User: What surface of this hemerythrin-like protein does the minibinder cover?

Target: MQRVKLFEAAHKGLRNALSQFSFLLGKCDFNNSVDIAKLHSLGKDVFMMLSTHANDENSVILTALEEKIPGSSKQDMEDHERLEQEQDAIEKLLDDIKELNAKGAEASGSGAELYIKFSKFHGDYLLHTVEEETETQRLLWENFTDQELHAMRGKIIGRFTPEAFEKWQSYIMPAITQSDLLMMLGGMKANAPEQFTKLVVMAEKFLPAEEFTAIKEKLK

Starting binder: QESSDESLSSLLDIVETLLYLFRYFENNPKSAVSFLINAIDNSSGGDLSSEERKERIKIIMEVVREMKEGSGGDDKEFYEKVLELLAPLL

The predicted pose of the binder on its target:
Amino acid sequence: MQRVKLFEAAHKGLRNALSQFSFLLGKCDFNNSVDIAKLHSLGKDVFMMLSTHANDENSVILTALEEKIPGSSKQDMEDHERLEQEQDAIEKLLDDIKELNAKGAEASGSGAELYIKFSKFHGDYLLHTVEEETETQRLLWENFTDQELHAMRGKIIGRFTPEAFEKWQSYIMPAITQSDLLMMLGGMKANAPEQFTKLVVMAEKFLPAEEFTAIKEKLK
Amino acid sequence: QESSDESLSSLLDIVETLLYLFRYFENNPKSAVSFLINAIDNSSGGDLSSEERKERIKIIMEVVREMKEGSGGDDKEFYEKVLELLAPLL
Repeated sequence: MQRVKLFEAAHKGLRNALSQFSFLLGKCDFNNSVDIAKLHSLGKDVFMMLSTHANDENSVILTALEEKIPGSSKQDMEDHERLEQEQDAIEKLLDDIKELNAKGAEASGSGAELYIKFSKFHGDYLLHTVEEETETQRLLWENFTDQELHAMRGKIIGRFTPEAFEKWQSYIMPAITQSDLLMMLGGMKANAPEQFTKLVVMAEKFLPAEEFTAIKEKLK
Repeated sequence: QESSDESLSSLLDIVETLLYLFRYFENNPKSAVSFLINAIDNSSGGDLSSEERKERIKIIMEVVREMKEGSGGDDKEFYEKVLELLAPLL
């Protein structure tokens, strides 16, 4: 029996966002203000999404798990604290680089430091998401009904502003399988055709043209 | 014969996102409730007893309550109205 997966879609979106930042960081010329601005802008999106995601997990999912089984959330909470410290250092360095560039000062040394720090953070983050998708998910499945797990997800979804929802979909839609996207869109088409049309507009905006064409053909 | 837990889980998978979109694009709780009732009635091939239907409405109302708790400011009013419209069906 396939149980509710609370983490997988969000983590695929975050892994996509982190990968885009990693790629752009490697190509960034820290003497080029256009490159620095692009990296900083992407970083603001990515790191805000990471912070929001951790807060949602702590306040909804891990709180519920801790109430059910005292001590069970400790490892994930400690991981979130450590990752937050790593993230804070990266965000400060990214802001410092933007400031140096605005003053016409050399930023390449700080850029080299950012590259190493982010690479370590990225690896640490990926390992943490694996722990959540294996051990934390197992504990949730063992201790909560699917109804309770859906209630947790509903509370998190209810927090999204319009802008946040669209931002998250821009990273999630291109990062999930075609089958998962078809299941979501097909369910919407059958049950809420007006809302389905709005999601298709997002999918067209966020997917490569070939992928969107294939999706649209299968939805006919 | 499909498990009632799997049917309910499939229903809940679409309900959360659809309620968010009804709030978001239209802010129309009557349309959202109409959708929810149709989705409930169709979720087991249209063969629900009165007791099973009420149980599914109760479960969906719990999800709506959590979505309300997660939302801020004026967005809570949408979910409150959905709950008000579902309650008489119990």

Model: It covers a mostly helical face, spanning target D146 to F165 and M184 to L199. Binder helix 1 makes most contacts, flanked by helix 2 near target N191 and helix 3 near target K155. All structures and binding effects here are model predictions, which experiments might contradict.

User: What does Y24L/F25L do in binder helix 1?

Model: Predicted affinity falls. The original rings rest against target P162 and K198, and leucines may cover them less well, though this variant's pose is too uncertain to tell.

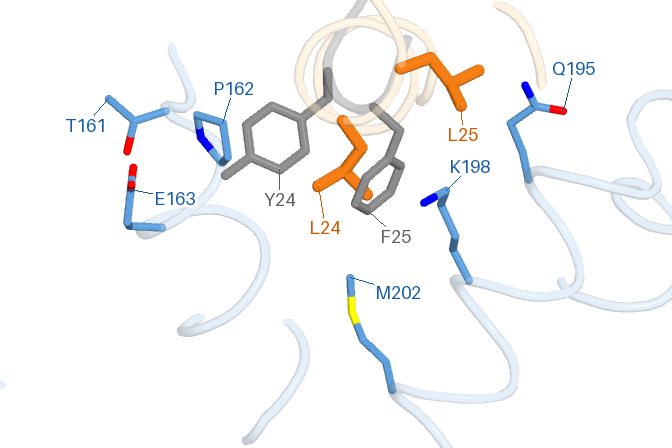
Y24L/F25L near target P162 and K198, with old side chains gray, new ones orange and target residues blue. Dashes in these pictures mark polar contacts in a single prediction; the text goes by what most predictions agree on, which may be fewer bonds.

User: And F22Y/Y24F?

Model: Predicted binding hardly changes. Y22 keeps target Q195 but loses A192, while F24 spreads from target P162 onto F160 and T161. Binder R23 loses its hydrogen bonds to the target backbone, so gains and losses may cancel.

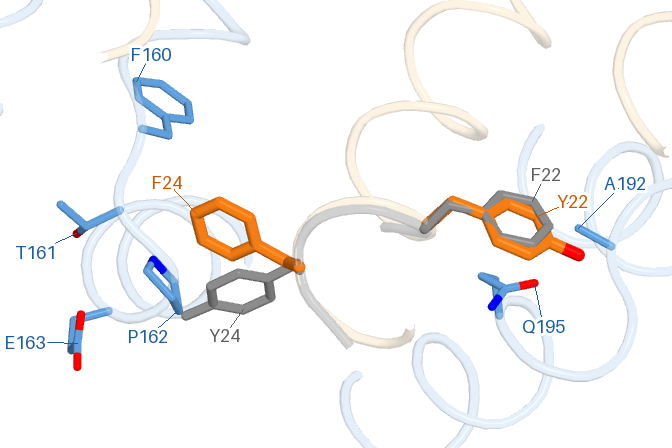
F22Y/Y24F with target F160, P162, A192 and Q195.

User: What about T17E/E66D/G70A?

Model: This is expected to hurt. Originally, T17 touches target M188, E66 meets target A151 and K155, and G70 skims target K155, G158 and R159. A charge beside methionine could be costly, but no reliable pose emerges to single out a cause.

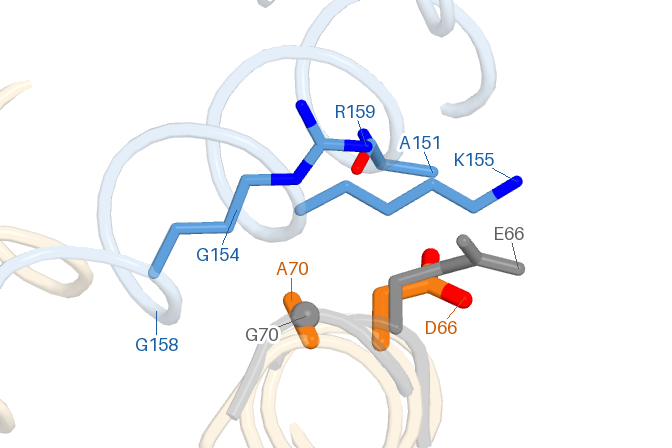
E66D and G70A near target A151, K155 and R159.

User: How does F35S fare in helix 2?

Model: It is predicted to bind more tightly and becomes the current lead. Where phenylalanine leaned on target N191, serine hydrogen-bonds to that residue's backbone, and binder A39 also reaches N191. A small polar group seems to suit this spot.

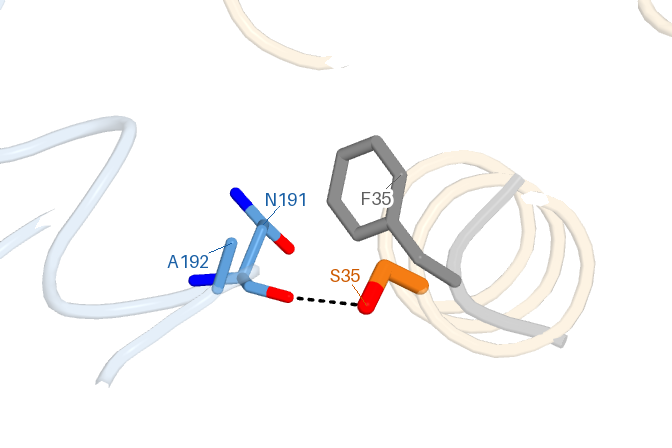
F35S beside target N191 and A192.

User: Does E6T/E16N change anything?

Model: Predicted affinity stays about level with the current lead. Position 6 loses only a faint contact with target M1. N16 gives up the salt bridge to target R153 but hydrogen-bonds to the H150 backbone and still touches I157, suggesting that bridge is dispensable.

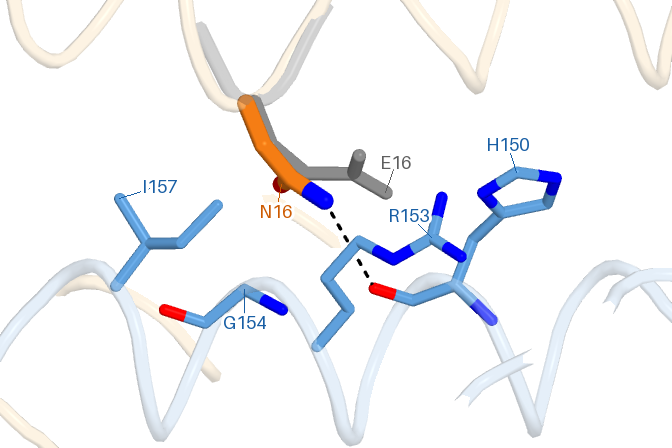
E16N among target H150, R153, G154 and I157.

User: What happens with F22T/A39H/G70L?

Model: Predicted affinity falls sharply, and the pose cannot be trusted. The variant removes a ring from target A192 and Q195, and adds bulk beside target N191 and K155. Lost contact or crowding could each be responsible.

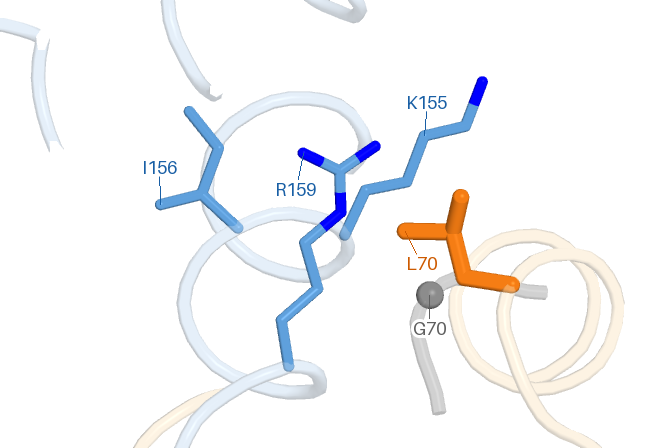
G70L near target K155 and R159.

User: And S9N/E66A?

Model: The pair is expected to help and becomes the current lead. S9 only grazes target D146, whereas the longer asparagine lies against it and forms a hydrogen bond. A66 retains glutamate's contacts with target A151 and K155. The new bond may explain the gain, though neither mutation is tried alone.

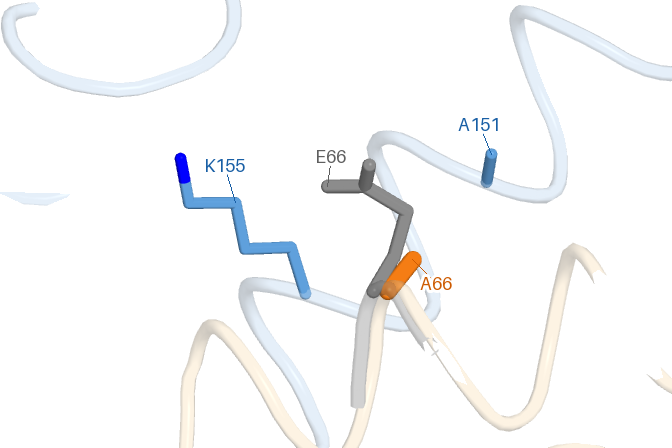
E66A beside target A151 and K155.

User: What does D5Q/F22Y do?

Model: It is predicted to bind better, so both mutations join the current lead. Q5 reaches target M1, which aspartate hardly met. Y22 again keeps target Q195 and loses A192. F22Y brought no net gain alongside Y24F, but that different background leaves the credit here unsettled.

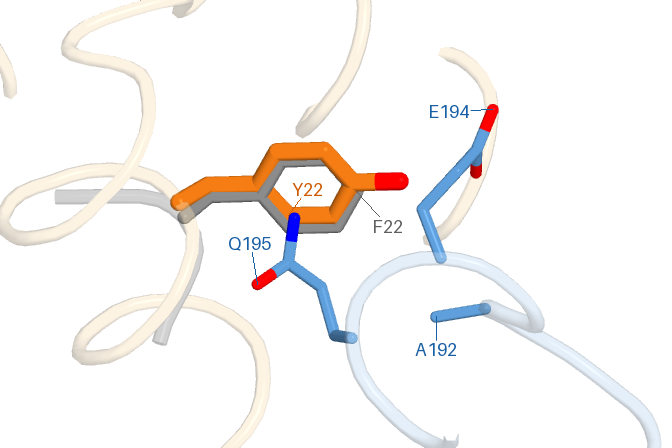
F22Y near target A192, E194 and Q195.

User: How about E16R/V63I?

Model: Little change in affinity is expected. R16 replaces the salt bridge to target R153 with a like-charge pairing, yet still hydrogen-bonds to H150. In helix 3, the larger I63 closes onto target H150 and A151, perhaps offsetting any repulsion.

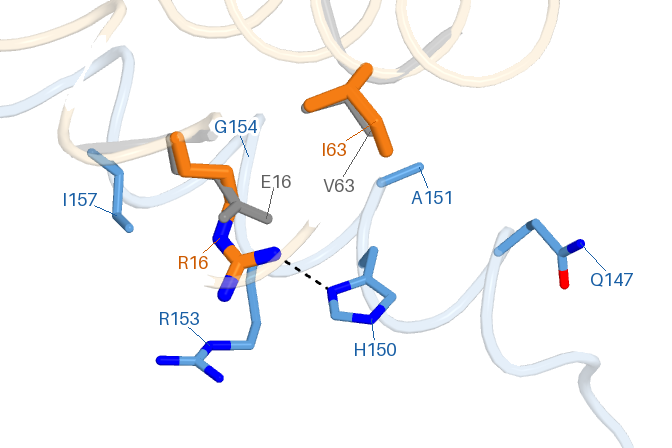
E16R/V63I with target H150, A151 and R153.

User: And L18E/L21E?

Model: These are expected to reduce affinity. E18 inherits leucine's contacts with target M188 and A192, while E21 keeps target L199 and trades Q195 for F165. Both carboxylates sit among nonpolar groups, probably shedding water without a compensating charge.

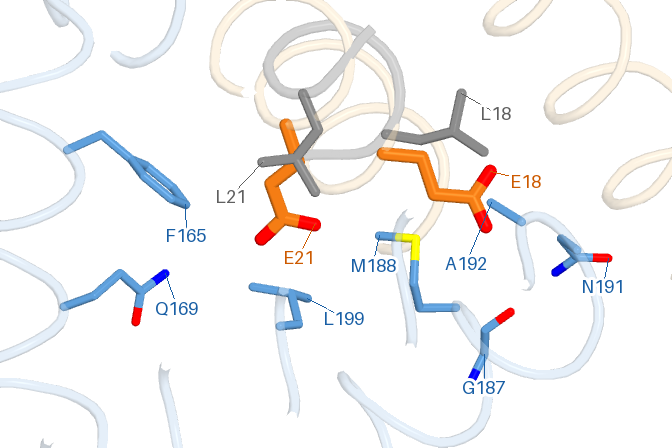
L18E/L21E among target F165, M188, A192 and L199.

User: What about L21A/S35V?

Model: The variant is predicted to bind far more weakly. A21 still touches target Q195 but falls short of L199. V35 contacts target N191 and A192 but lacks serine's hydroxyl, and the backbone hydrogen bond disappears. Either loss could matter.

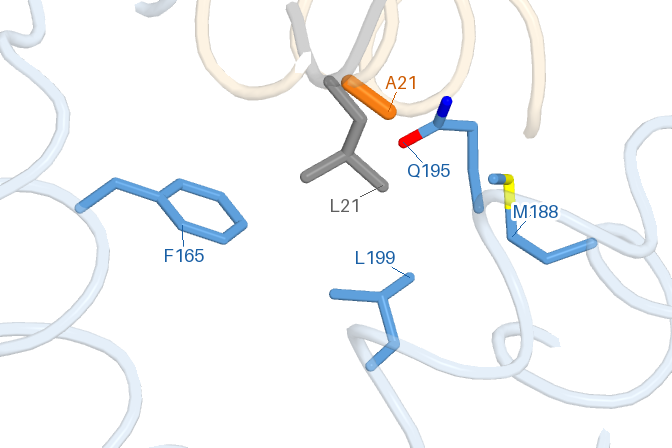
L21A near target Q195 and L199.

User: What does M67R do alone?

Model: Predicted affinity falls steeply. Methionine lies against target G154, and arginine adds I157, but binder E16 loses target I157 and other helix 1 contacts shift. The longer, charged side chain may fit poorly here, close to the target's positive K155.

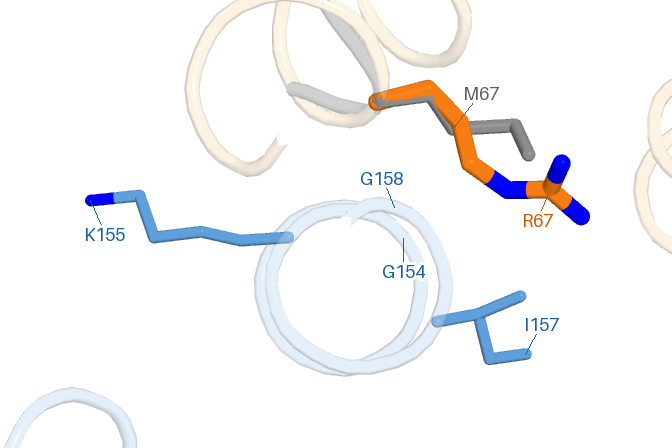
M67R beside target G154, K155 and I157.

User: And L21N/I59W?

Model: It is predicted to bind about as well as the current lead. N21 keeps target L199 and exchanges Q195 for M188, while W59 touches target Q147 as isoleucine did. Binder Y24 gains a hydrogen bond to target E166. Position 21 apparently can accept a neutral polar residue, at least in this pairing.

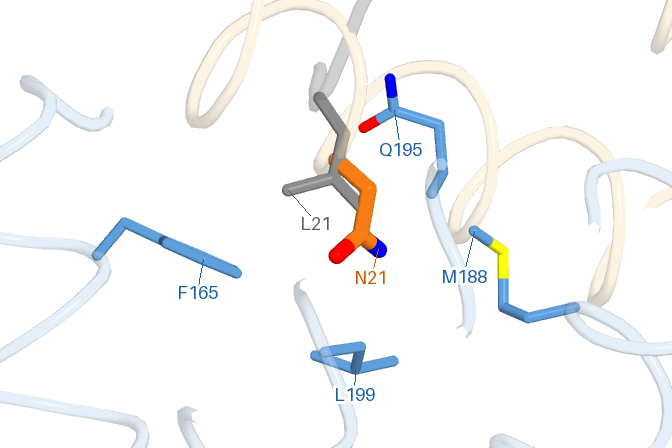
L21N among target M188, Q195 and L199.

User: How does E16Q/M67Y fare?

Model: It is predicted to bind worse. Q16 turns the salt bridge with target R153 into a hydrogen bond and loses its bond to H150. Y67 extends from target G154 to I157, as arginine did. Since other variants tolerate changes at 16, bulk at 67 is the likelier problem.

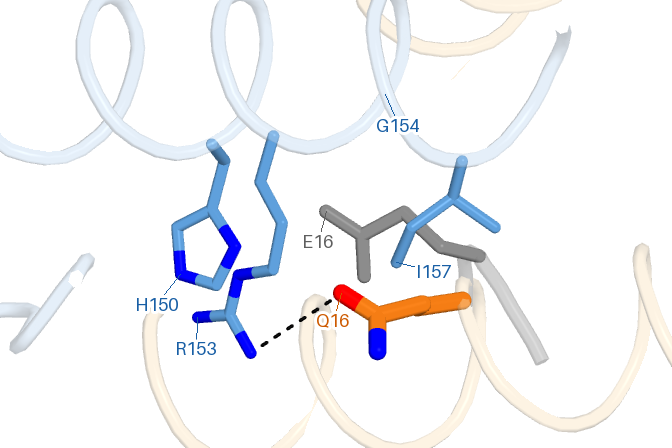
E16Q with target H150, R153 and I157.

User: What about L18M/Y20F/N38K?

Model: Predicted affinity rises, making this the current lead. M18 preserves contact with target M188 and A192. F20 loses tyrosine's hydrogen bond to the target T161 backbone but stays against I157, F160 and F165, a nonpolar patch suited to a plain ring. K38 hydrogen-bonds to the target A190 backbone, which asparagine scarcely reached. Their separate contributions are unknown.

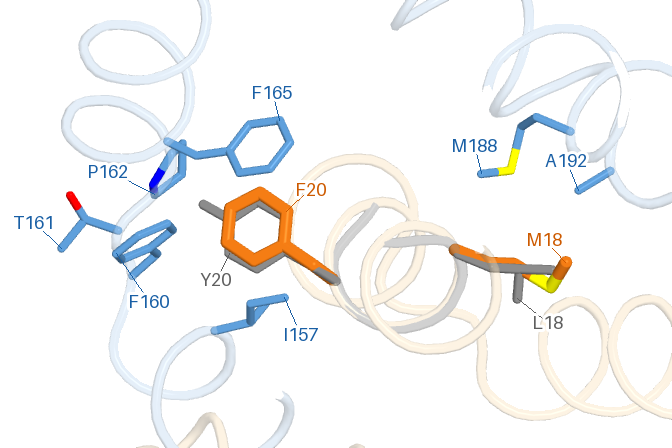
L18M/Y20F with target I157, F160, F165 and M188.

User: And I14N/G70R?

Model: This is expected to hurt badly. N14 swaps target M184 for M188, bringing a polar group to a greasy surface. Unlike glycine, R70 forms a salt bridge to target D56 and a hydrogen bond to target S59, but it approaches the positive R159, and binder E69 loses target K155. Those costs may outweigh the new bonds.

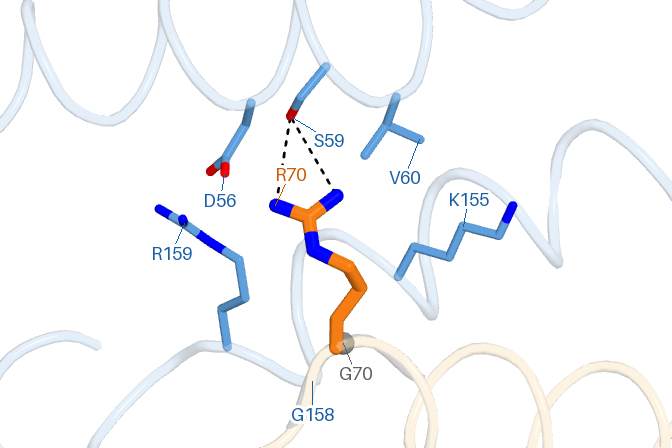
G70R among target D56, S59, K155 and R159.

User: Which design comes out best?

Model: The one carrying D5Q/S9N/L18M/Y20F/F22Y/F35S/N38K/E66A, which is predicted to bind far better than the start, with a confidently modelled interface.

Final binder: QESSQESLNSLLDIVETMLFLYRYFENNPKSAVSSLIKAIDNSSGGDLSSEERKERIKIIMEVVRAMKEGSGGDDKEFYEKVLELLAPLL

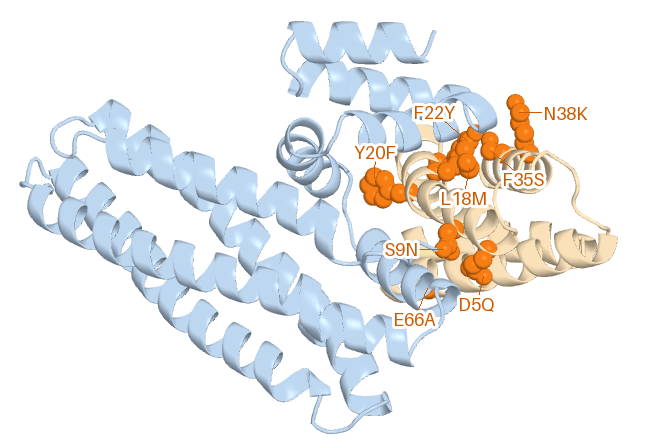
The final complex, with the target pale blue, the binder pale orange and mutated side chains as orange spheres.

User: So what does this target want from a binder?

Model: The predictions favor a largely nonpolar helix 1 face, with binder I14, T17, M18 and L21 covering the target's M184 to L199 stretch. They favor rings at binder 20 and 24 around target F160 and P162, and at 22 and 25 against target Q195 and K198.

At the edges, the favored designs place binder N9 by target D146, D13 by target R153, and S35 and K38 on the backbone of target N191 and A190. F35S is the only gain traced to one mutation. Binder position 16 appears tolerant, while helix 3 does best with A66, M67 and G70.

The clearest thing to avoid is arginine at binder 67. Combined mutations also argue, less directly, against acids at 17, 18 and 21, alanine at 21, asparagine at 14, losing the rings at 22, 24 and 25, valine at 35, tyrosine at 67 and anything larger than glycine at 70.